The target is the chaperone modulatory protein CbpM from Saezia sanguinis.

Target sequence: MNKTTVSATLISTTDPVNADDLAHLCGVQRDWVIRVVEVGILQPMQNTDISQWQFVSQDIARALEARRLEHLLNTNLDAVAMLMELSQEIRRLKSLLQTHGLPY

Starting minibinder sequence: MSEELEKLKKMYKKWKKLAKQLKEFIEKRKKNPKSESDEKQIKQLEELYKLVEKLIKKLKRLIEEEEEEEEEEEEEEEED

Here is the predicted structure of the unmutated complex.
């Protein structure tokens, strides 16, 4: 299977990618992938050796967003992780408040 | 205490932690502003912090309402 072109096309639903593939897709080094796992931005499907880590399309989207925020704010991944979690929690709480009829 | 109320209280603790982290991040950036771009980002982050505090207040109100609802249910069961 040609991983360069096909990986970008086929990562949508069924074919997880490894850490090297993820780094390639994000335009980063493998060490960067280690850092995003360490700070909690990503949790690989296999939590053992980095050679066995698998990432699905949702993980790829989160990695791309983390890269974008890192550049936009010129900051470190600990701060990016905090902001990404906050963004997710804002969406969650807004939805919960709407369910209970409490506008925001 | 019910499972729903416990989940809301856990969410409240997470929000308080995130708010503290965001405030610390903002304060760090205010100490070393380098450009007009940094100043604009600081203002946007401060507006985000205001939103976070507003949402925390709404979450606290939701928790208080759930506590009152559970208290009323317990009183009704005892009377019957």
């Amino acid at each position: 299977m040609n991983k360069t072109t096909v990986s970008a096309t086929l990562i949508s639903t069924t074919d997880p990618v490894n850490a090297d593939d993820l780094a390639h897709l994000c335009g980063v080094q493998r060490d960067w992938v280690i850092r995003v796992v360490e700070v909690g931005i990503l949790q690989p499907m296999q939590n053992t050796d980095i050679s066995q880590w698998q990432f699905v399309s949702q993980d790829i989207a989160r990695a791309l967003e983390a890269r974008r925020l890192e550049h936009l704010l010129n900051t470190n991944l600990d701060a990016v992780a905090m902001l990404m979690e906050l963004s997710q929690e804002i969406r969650r709480l807004k939805s919960l408040l709407q369910t209970h009829g409490l506008p925001y | 205490m019910s499972e729903e109320l416990e989940k809301l209280k856990k969410m409240y603790k997470k929000w308080k932690k995130l708010a503290k982290q965001l405030k610390e991040f903002i304060e760090k950036r205010k100490k070393n502003p380098k450009s007009e771009s940094d100043e604009k980002q600081i203002k946007q982050l401060e507006e985000l912090y205001k939103l976070v505090e507003k949402l925390i207040k709404k979450l606290k109100r939701l928790i208080e309402e759930e506590e009152e609802e559970e208290e009323e249910e317990e009183e009704e069961e005892e009377e019957d």

The structures and binding effects described here are all computed predictions, not measurements.

Q: In round 1, is L18I/L55M predicted to improve binding to the target?

A: No, predicted binding is far worse. In the starting design, binder Leu18 rests against target Glu85, Leu86 and Glu89, and binder Leu55 against target Ile90 and Leu93. The variant cannot be placed reliably, and neither edit can be blamed alone. The starting design remains the parent sequence, the best so far and the basis for further edits.

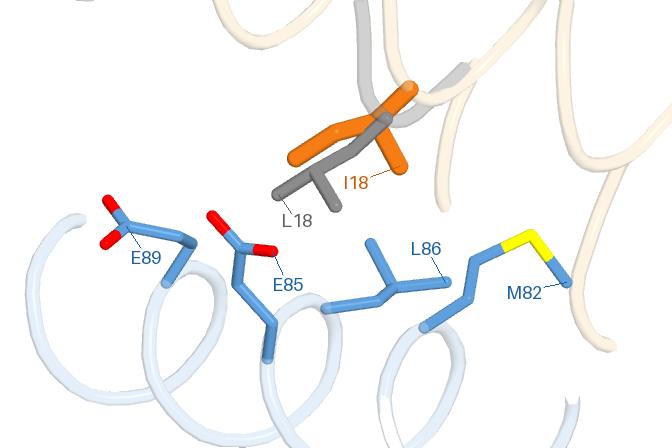
L18I near target Met82, Glu85, Leu86 and Glu89, with the old side chain gray, the new one orange and target residues blue. Here and below, any dashes link polar atoms that lie close in one sampled model; the text follows the consensus of the predictions, so the two can differ.

Q: In round 2, is the F25L/L55F variant predicted to bind more tightly than the parent sequence?

A: No, far less tightly in the model. Binder Phe25 normally covers target Thr75, Ala79 and Met82. Shrinking it while enlarging binder Leu55 may upset the fit at either site, but there is no dependable structure to check.

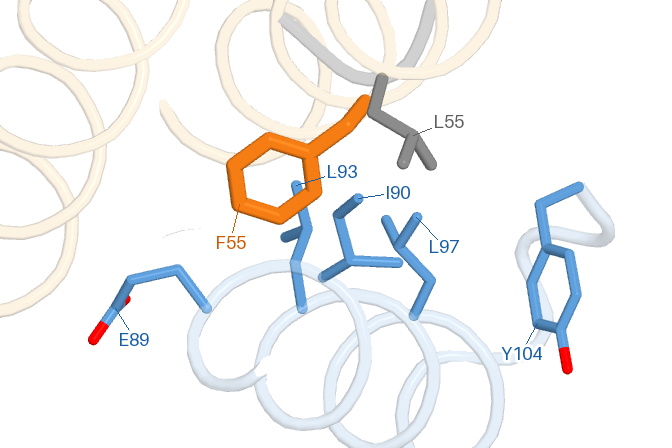
L55F, overlaid on the parent sequence's pose, with target Glu89, Ile90, Leu93, Leu97 and Tyr104.

Q: In round 3, is the predicted effect of M11F/K58R on affinity enhancing, neutral or detrimental?

A: Strongly detrimental, as computed. Binder Met11 lies against target Arg92 and Leu93. Binder Lys58 touches target Leu97, Pro103 and Tyr104 and hydrogen-bonds to the Pro103 backbone. Both replacements are bulkier, but no convincing complex emerges to show whether either causes crowding.

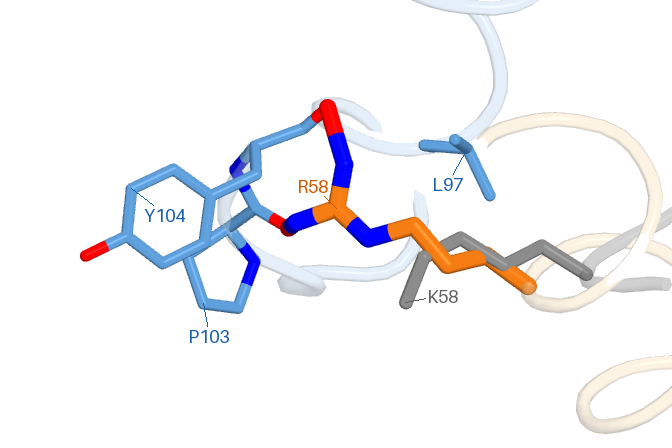
K58R beside target Leu97, Pro103 and Tyr104.

Q: What is the expected binding outcome of K58Q in round 4?

A: Probably improved binding. Binder Gln58 still meets target Leu97 and Pro103, but gives up the backbone hydrogen bond and the contact with target Tyr104. These contacts do not explain the gain, though a shorter, uncharged polar side chain may suit this largely nonpolar patch. K58Q joins the parent sequence.

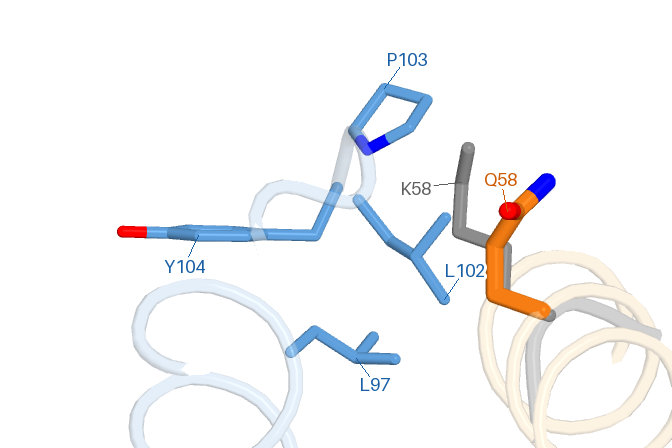
K58Q with target Leu97, Leu102, Pro103 and Tyr104.

Q: In round 5, does R29F/V52M improve modelled complementarity at the interface?

A: No, predicted binding worsens greatly. Binder Arg29 hydrogen-bonds to the backbone of target Leu73, and binder Val52 sits against target Leu86. A phenylalanine side chain cannot make that bond, but the variant's placement is uncertain and the methionine could also contribute.

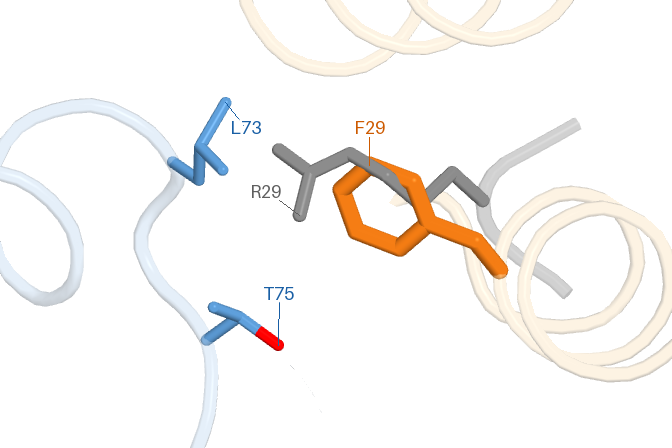
R29F near target Leu73 and Thr75.

Q: Should R29W, in round 6, be considered a predicted gain-of-binding variant?

A: No, it shows a large loss of predicted binding, with no reliable bound arrangement. This time binder position 29 changes alone. Together with round 5, the result suggests that an aromatic ring cannot replace arginine's flexible reach to the backbone of target Leu73.

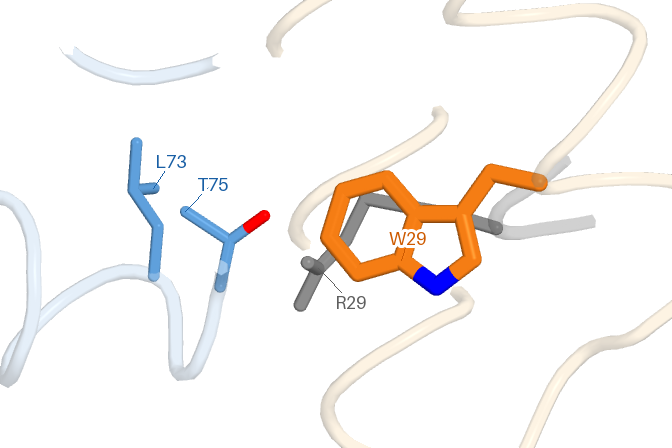
R29W near target Leu73 and Thr75.

Q: In round 7, is E4R/E65D predicted to improve binding to the target?

A: No, the prediction is roughly neutral. Binder Glu4 only grazes target His100, as binder Glu65 does target Leu102, and neither replacement keeps a lasting contact. These positions seem peripheral, and the edits are not kept.

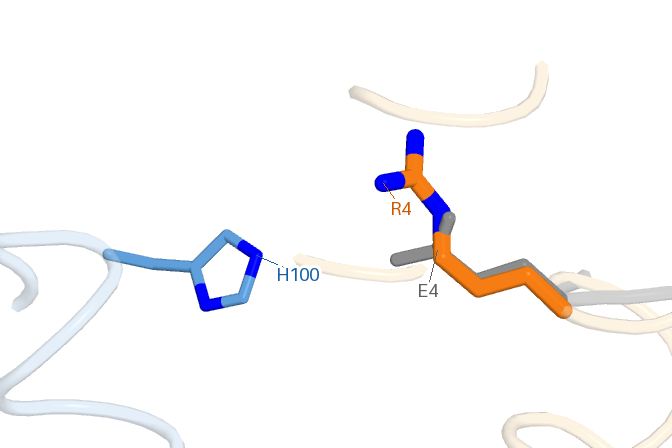
E4R with target His100.

Q: In round 8, is the L62S/E65L variant expected to bind more tightly than the parent sequence?

A: No, far less tightly by prediction, and its position on the target is unresolved. Binder Leu62 nestles among target Leu96, His100 and Leu102, whereas binder Glu65 is marginal. Trading that leucine for a small polar serine is the likelier cause, though this pair cannot establish it.

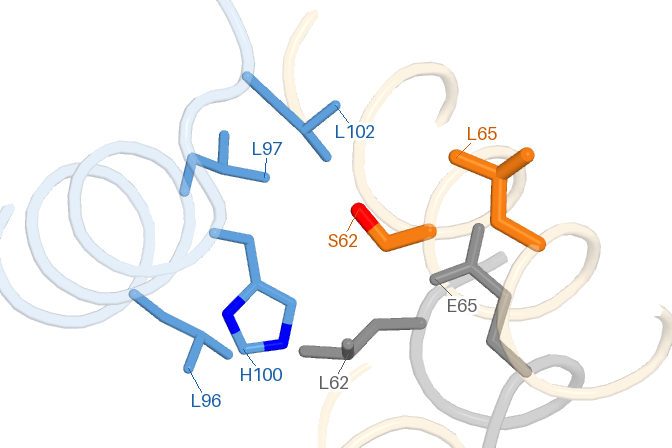
L62S/E65L with target Leu96, Leu97, His100 and Leu102.

Q: How should the computed effect of L18K on affinity in round 9 be classified: enhancing, neutral or detrimental?

A: Strongly detrimental in the model. Binder Lys18 forms a salt bridge with target Glu85 and still touches Leu86 and Glu89, but binder Lys14 loses its salt bridges to both glutamates. New contacts from binder Trp15 to target Leu86, and from binder Leu51 and Leu55 to target Lys94, do not compensate. The added lysine probably competes with its neighbour and puts charge where a nonpolar side chain fits better.

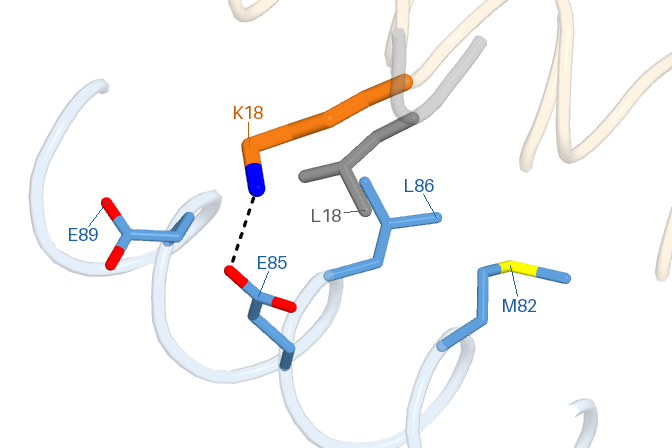
L18K among target Met82, Glu85, Leu86 and Glu89.

Q: What is the expected binding outcome of Q58W in round 10?

A: Probably much diminished binding. Binder Gln58 fits against target Leu97 and Pro103, while the tryptophan variant yields no trustworthy complex. Its rigid rings may be too large for this site.

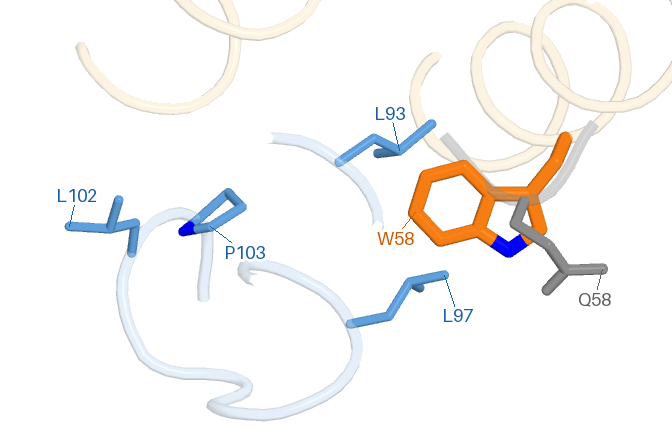
Q58W with target Leu93, Leu97, Leu102 and Pro103.

Q: In round 11, does F25Q improve modelled complementarity with the target?

A: No, predicted binding worsens sharply, and no clear binding mode remains. Polar glutamine is probably a poor substitute for the broad nonpolar ring that binder Phe25 lays over target Thr75, Ala79 and Met82.

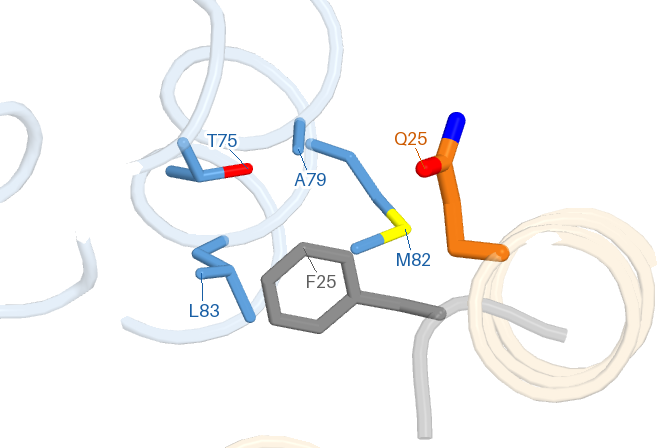
F25Q facing target Thr75, Ala79, Met82 and Leu83.

Q: Should Q41I, in round 12, count as a predicted gain-of-binding variant?

A: No, predicted binding is about the same. Binder Gln41 hydrogen-bonds to the backbone of target Leu72 and leans on Leu73, while isoleucine merely brushes both. That bond appears dispensable, but the parent sequence stays as it is.

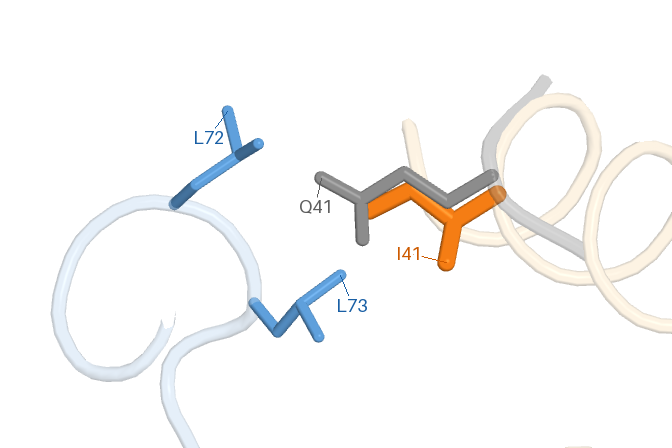
Q41I beside target Leu72 and Leu73.

Q: In round 13, is S37K/L51Y predicted to improve binding to the target?

A: Yes, predicted binding improves. Binder Leu51 touched target Ile90, whereas the tyrosine hydrogen-bonds to the backbone of target Tyr104. Binder Lys37 skims target Leu72, where serine had no stable contact. Meanwhile, binder Leu48 and Leu55 lose contact with target Leu86 and Leu93, respectively. The reach of the tyrosine hydroxyl could explain the gain, but neither edit is tested alone. Both join K58Q in the parent sequence.

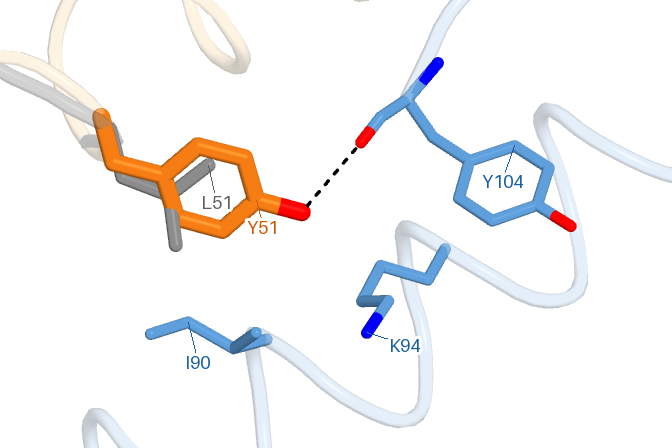
L51Y with target Ile90, Lys94 and Tyr104.

Q: In round 14, is the K17R/E71A variant predicted to bind more tightly than the parent sequence?

A: No, about as tightly in the model. Binder position 17, previously unengaged, gains a salt bridge to target Glu85 as binder Lys14 loses its own, so the exchange may cancel out. Binder position 71 has no lasting target contact either way. Neither edit is kept.

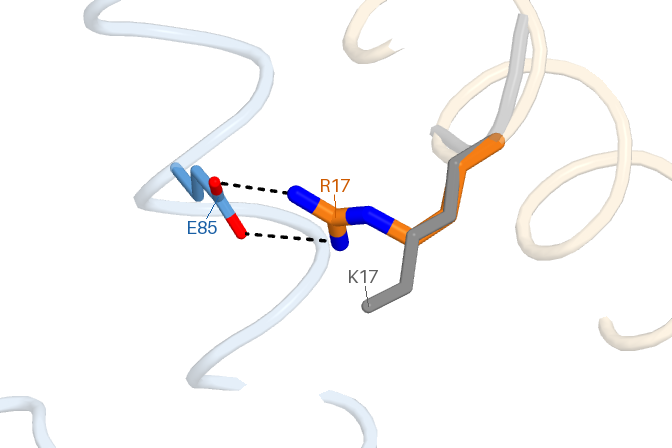
K17R with target Glu85.

Q: In round 15, is the predicted effect of F25L on affinity enhancing, neutral or detrimental?

A: Detrimental, as computed. Binder Leu25 retains target Ala79 and Met82 but no longer reaches Thr75. Added contacts from binder Leu22 to target Met82 and binder Leu48 to target Leu86 do not make up the difference. The ring's size seems to matter as well as its nonpolar character.

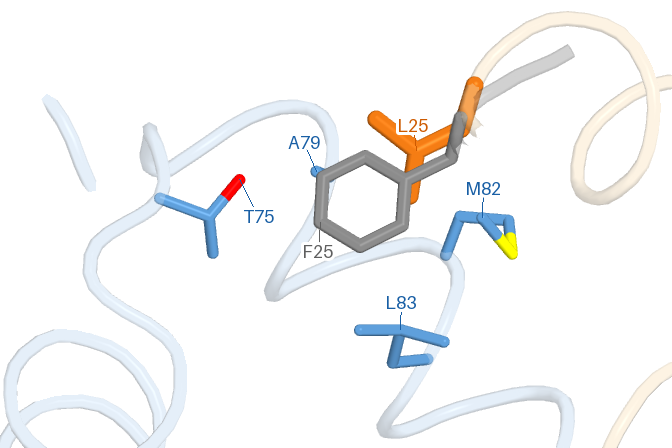
F25L facing target Thr75, Ala79, Met82 and Leu83.

Q: What is the expected binding outcome of D38N in round 16?

A: Probably unchanged binding. Neither aspartate nor asparagine at binder position 38 holds a contact with the target, so this charge seems to matter little. Binder Leu22 picks up target Met82 without evident benefit, and the edit is dropped.

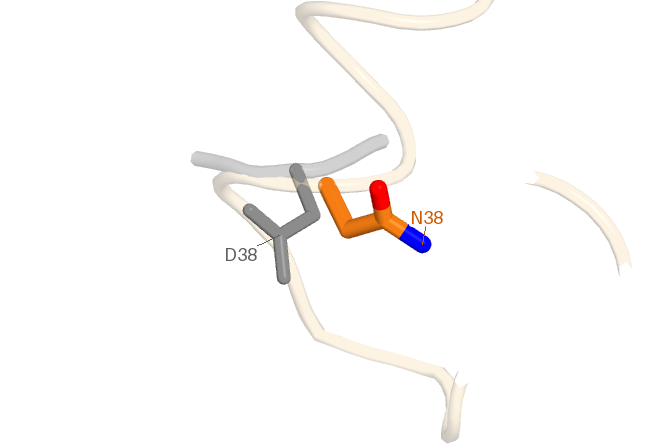
D38N, with no target residue close enough to draw.

Q: In round 17, does V52Y/Q58L improve modelled complementarity at the interface?

A: No, predicted binding is far worse. Binder Tyr52 keeps valine's contact with target Leu86 and adds Ile90, while binder Leu58 keeps target Leu97 but loses Pro103. Despite some new contacts, including a hydrogen bond from binder Trp15 to target Glu89, binder Trp15 and Leu55 lose target Ile90, and binder Phe25 loses target Thr75. The tyrosine may displace its neighbours, though the edits' effects cannot be separated.

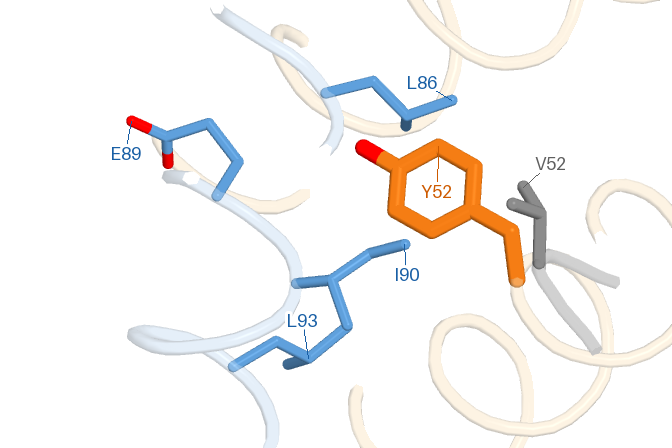
V52Y among target Leu86, Glu89, Ile90 and Leu93.

The best design overall carries S37K/L51Y/K58Q. It is predicted to bind far better than the starting design, and its interface is modelled with confidence.

Final sequence: MSEELEKLKKMYKKWKKLAKQLKEFIEKRKKNPKSEKDEKQIKQLEELYKYVEKLIKQLKRLIEEEEEEEEEEEEEEEED

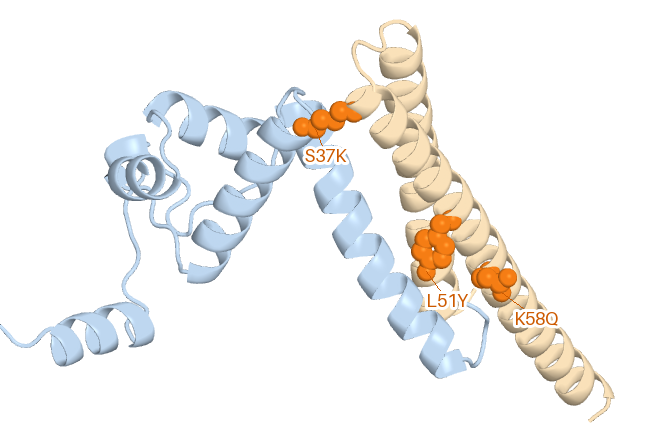
The final complex, with the target pale blue, the binder pale orange and side chains that differ from the start as orange spheres.

The predictions favor a binder whose two helices present a nonpolar face with polar edges. On the first helix, binder Trp15 covers target Ile90 and Leu93, binder Leu18 meets target Leu86, and binder position 25 does best with a phenylalanine ring over target Thr75, Ala79 and Met82. Binder Lys14 supplies positive charge for target Glu85 and Glu89, and binder Arg29 offers a long hydrogen-bond donor to the backbone of target Leu73.

On the second helix, the favored design keeps aliphatic side chains at binder positions 52, 55, 59 and 62, with uncharged glutamine at 58. It also has binder Tyr51 reaching the backbone of target Tyr104, a choice supported only together with binder Lys37. The predictions argue against lysine at binder position 18, smaller or polar residues at 25, aromatics at 29 and tryptophan at 58. Paired edits also caution against enlarging binder Val52 or shrinking Leu62, and new contacts bring no assured benefit when they displace existing ones.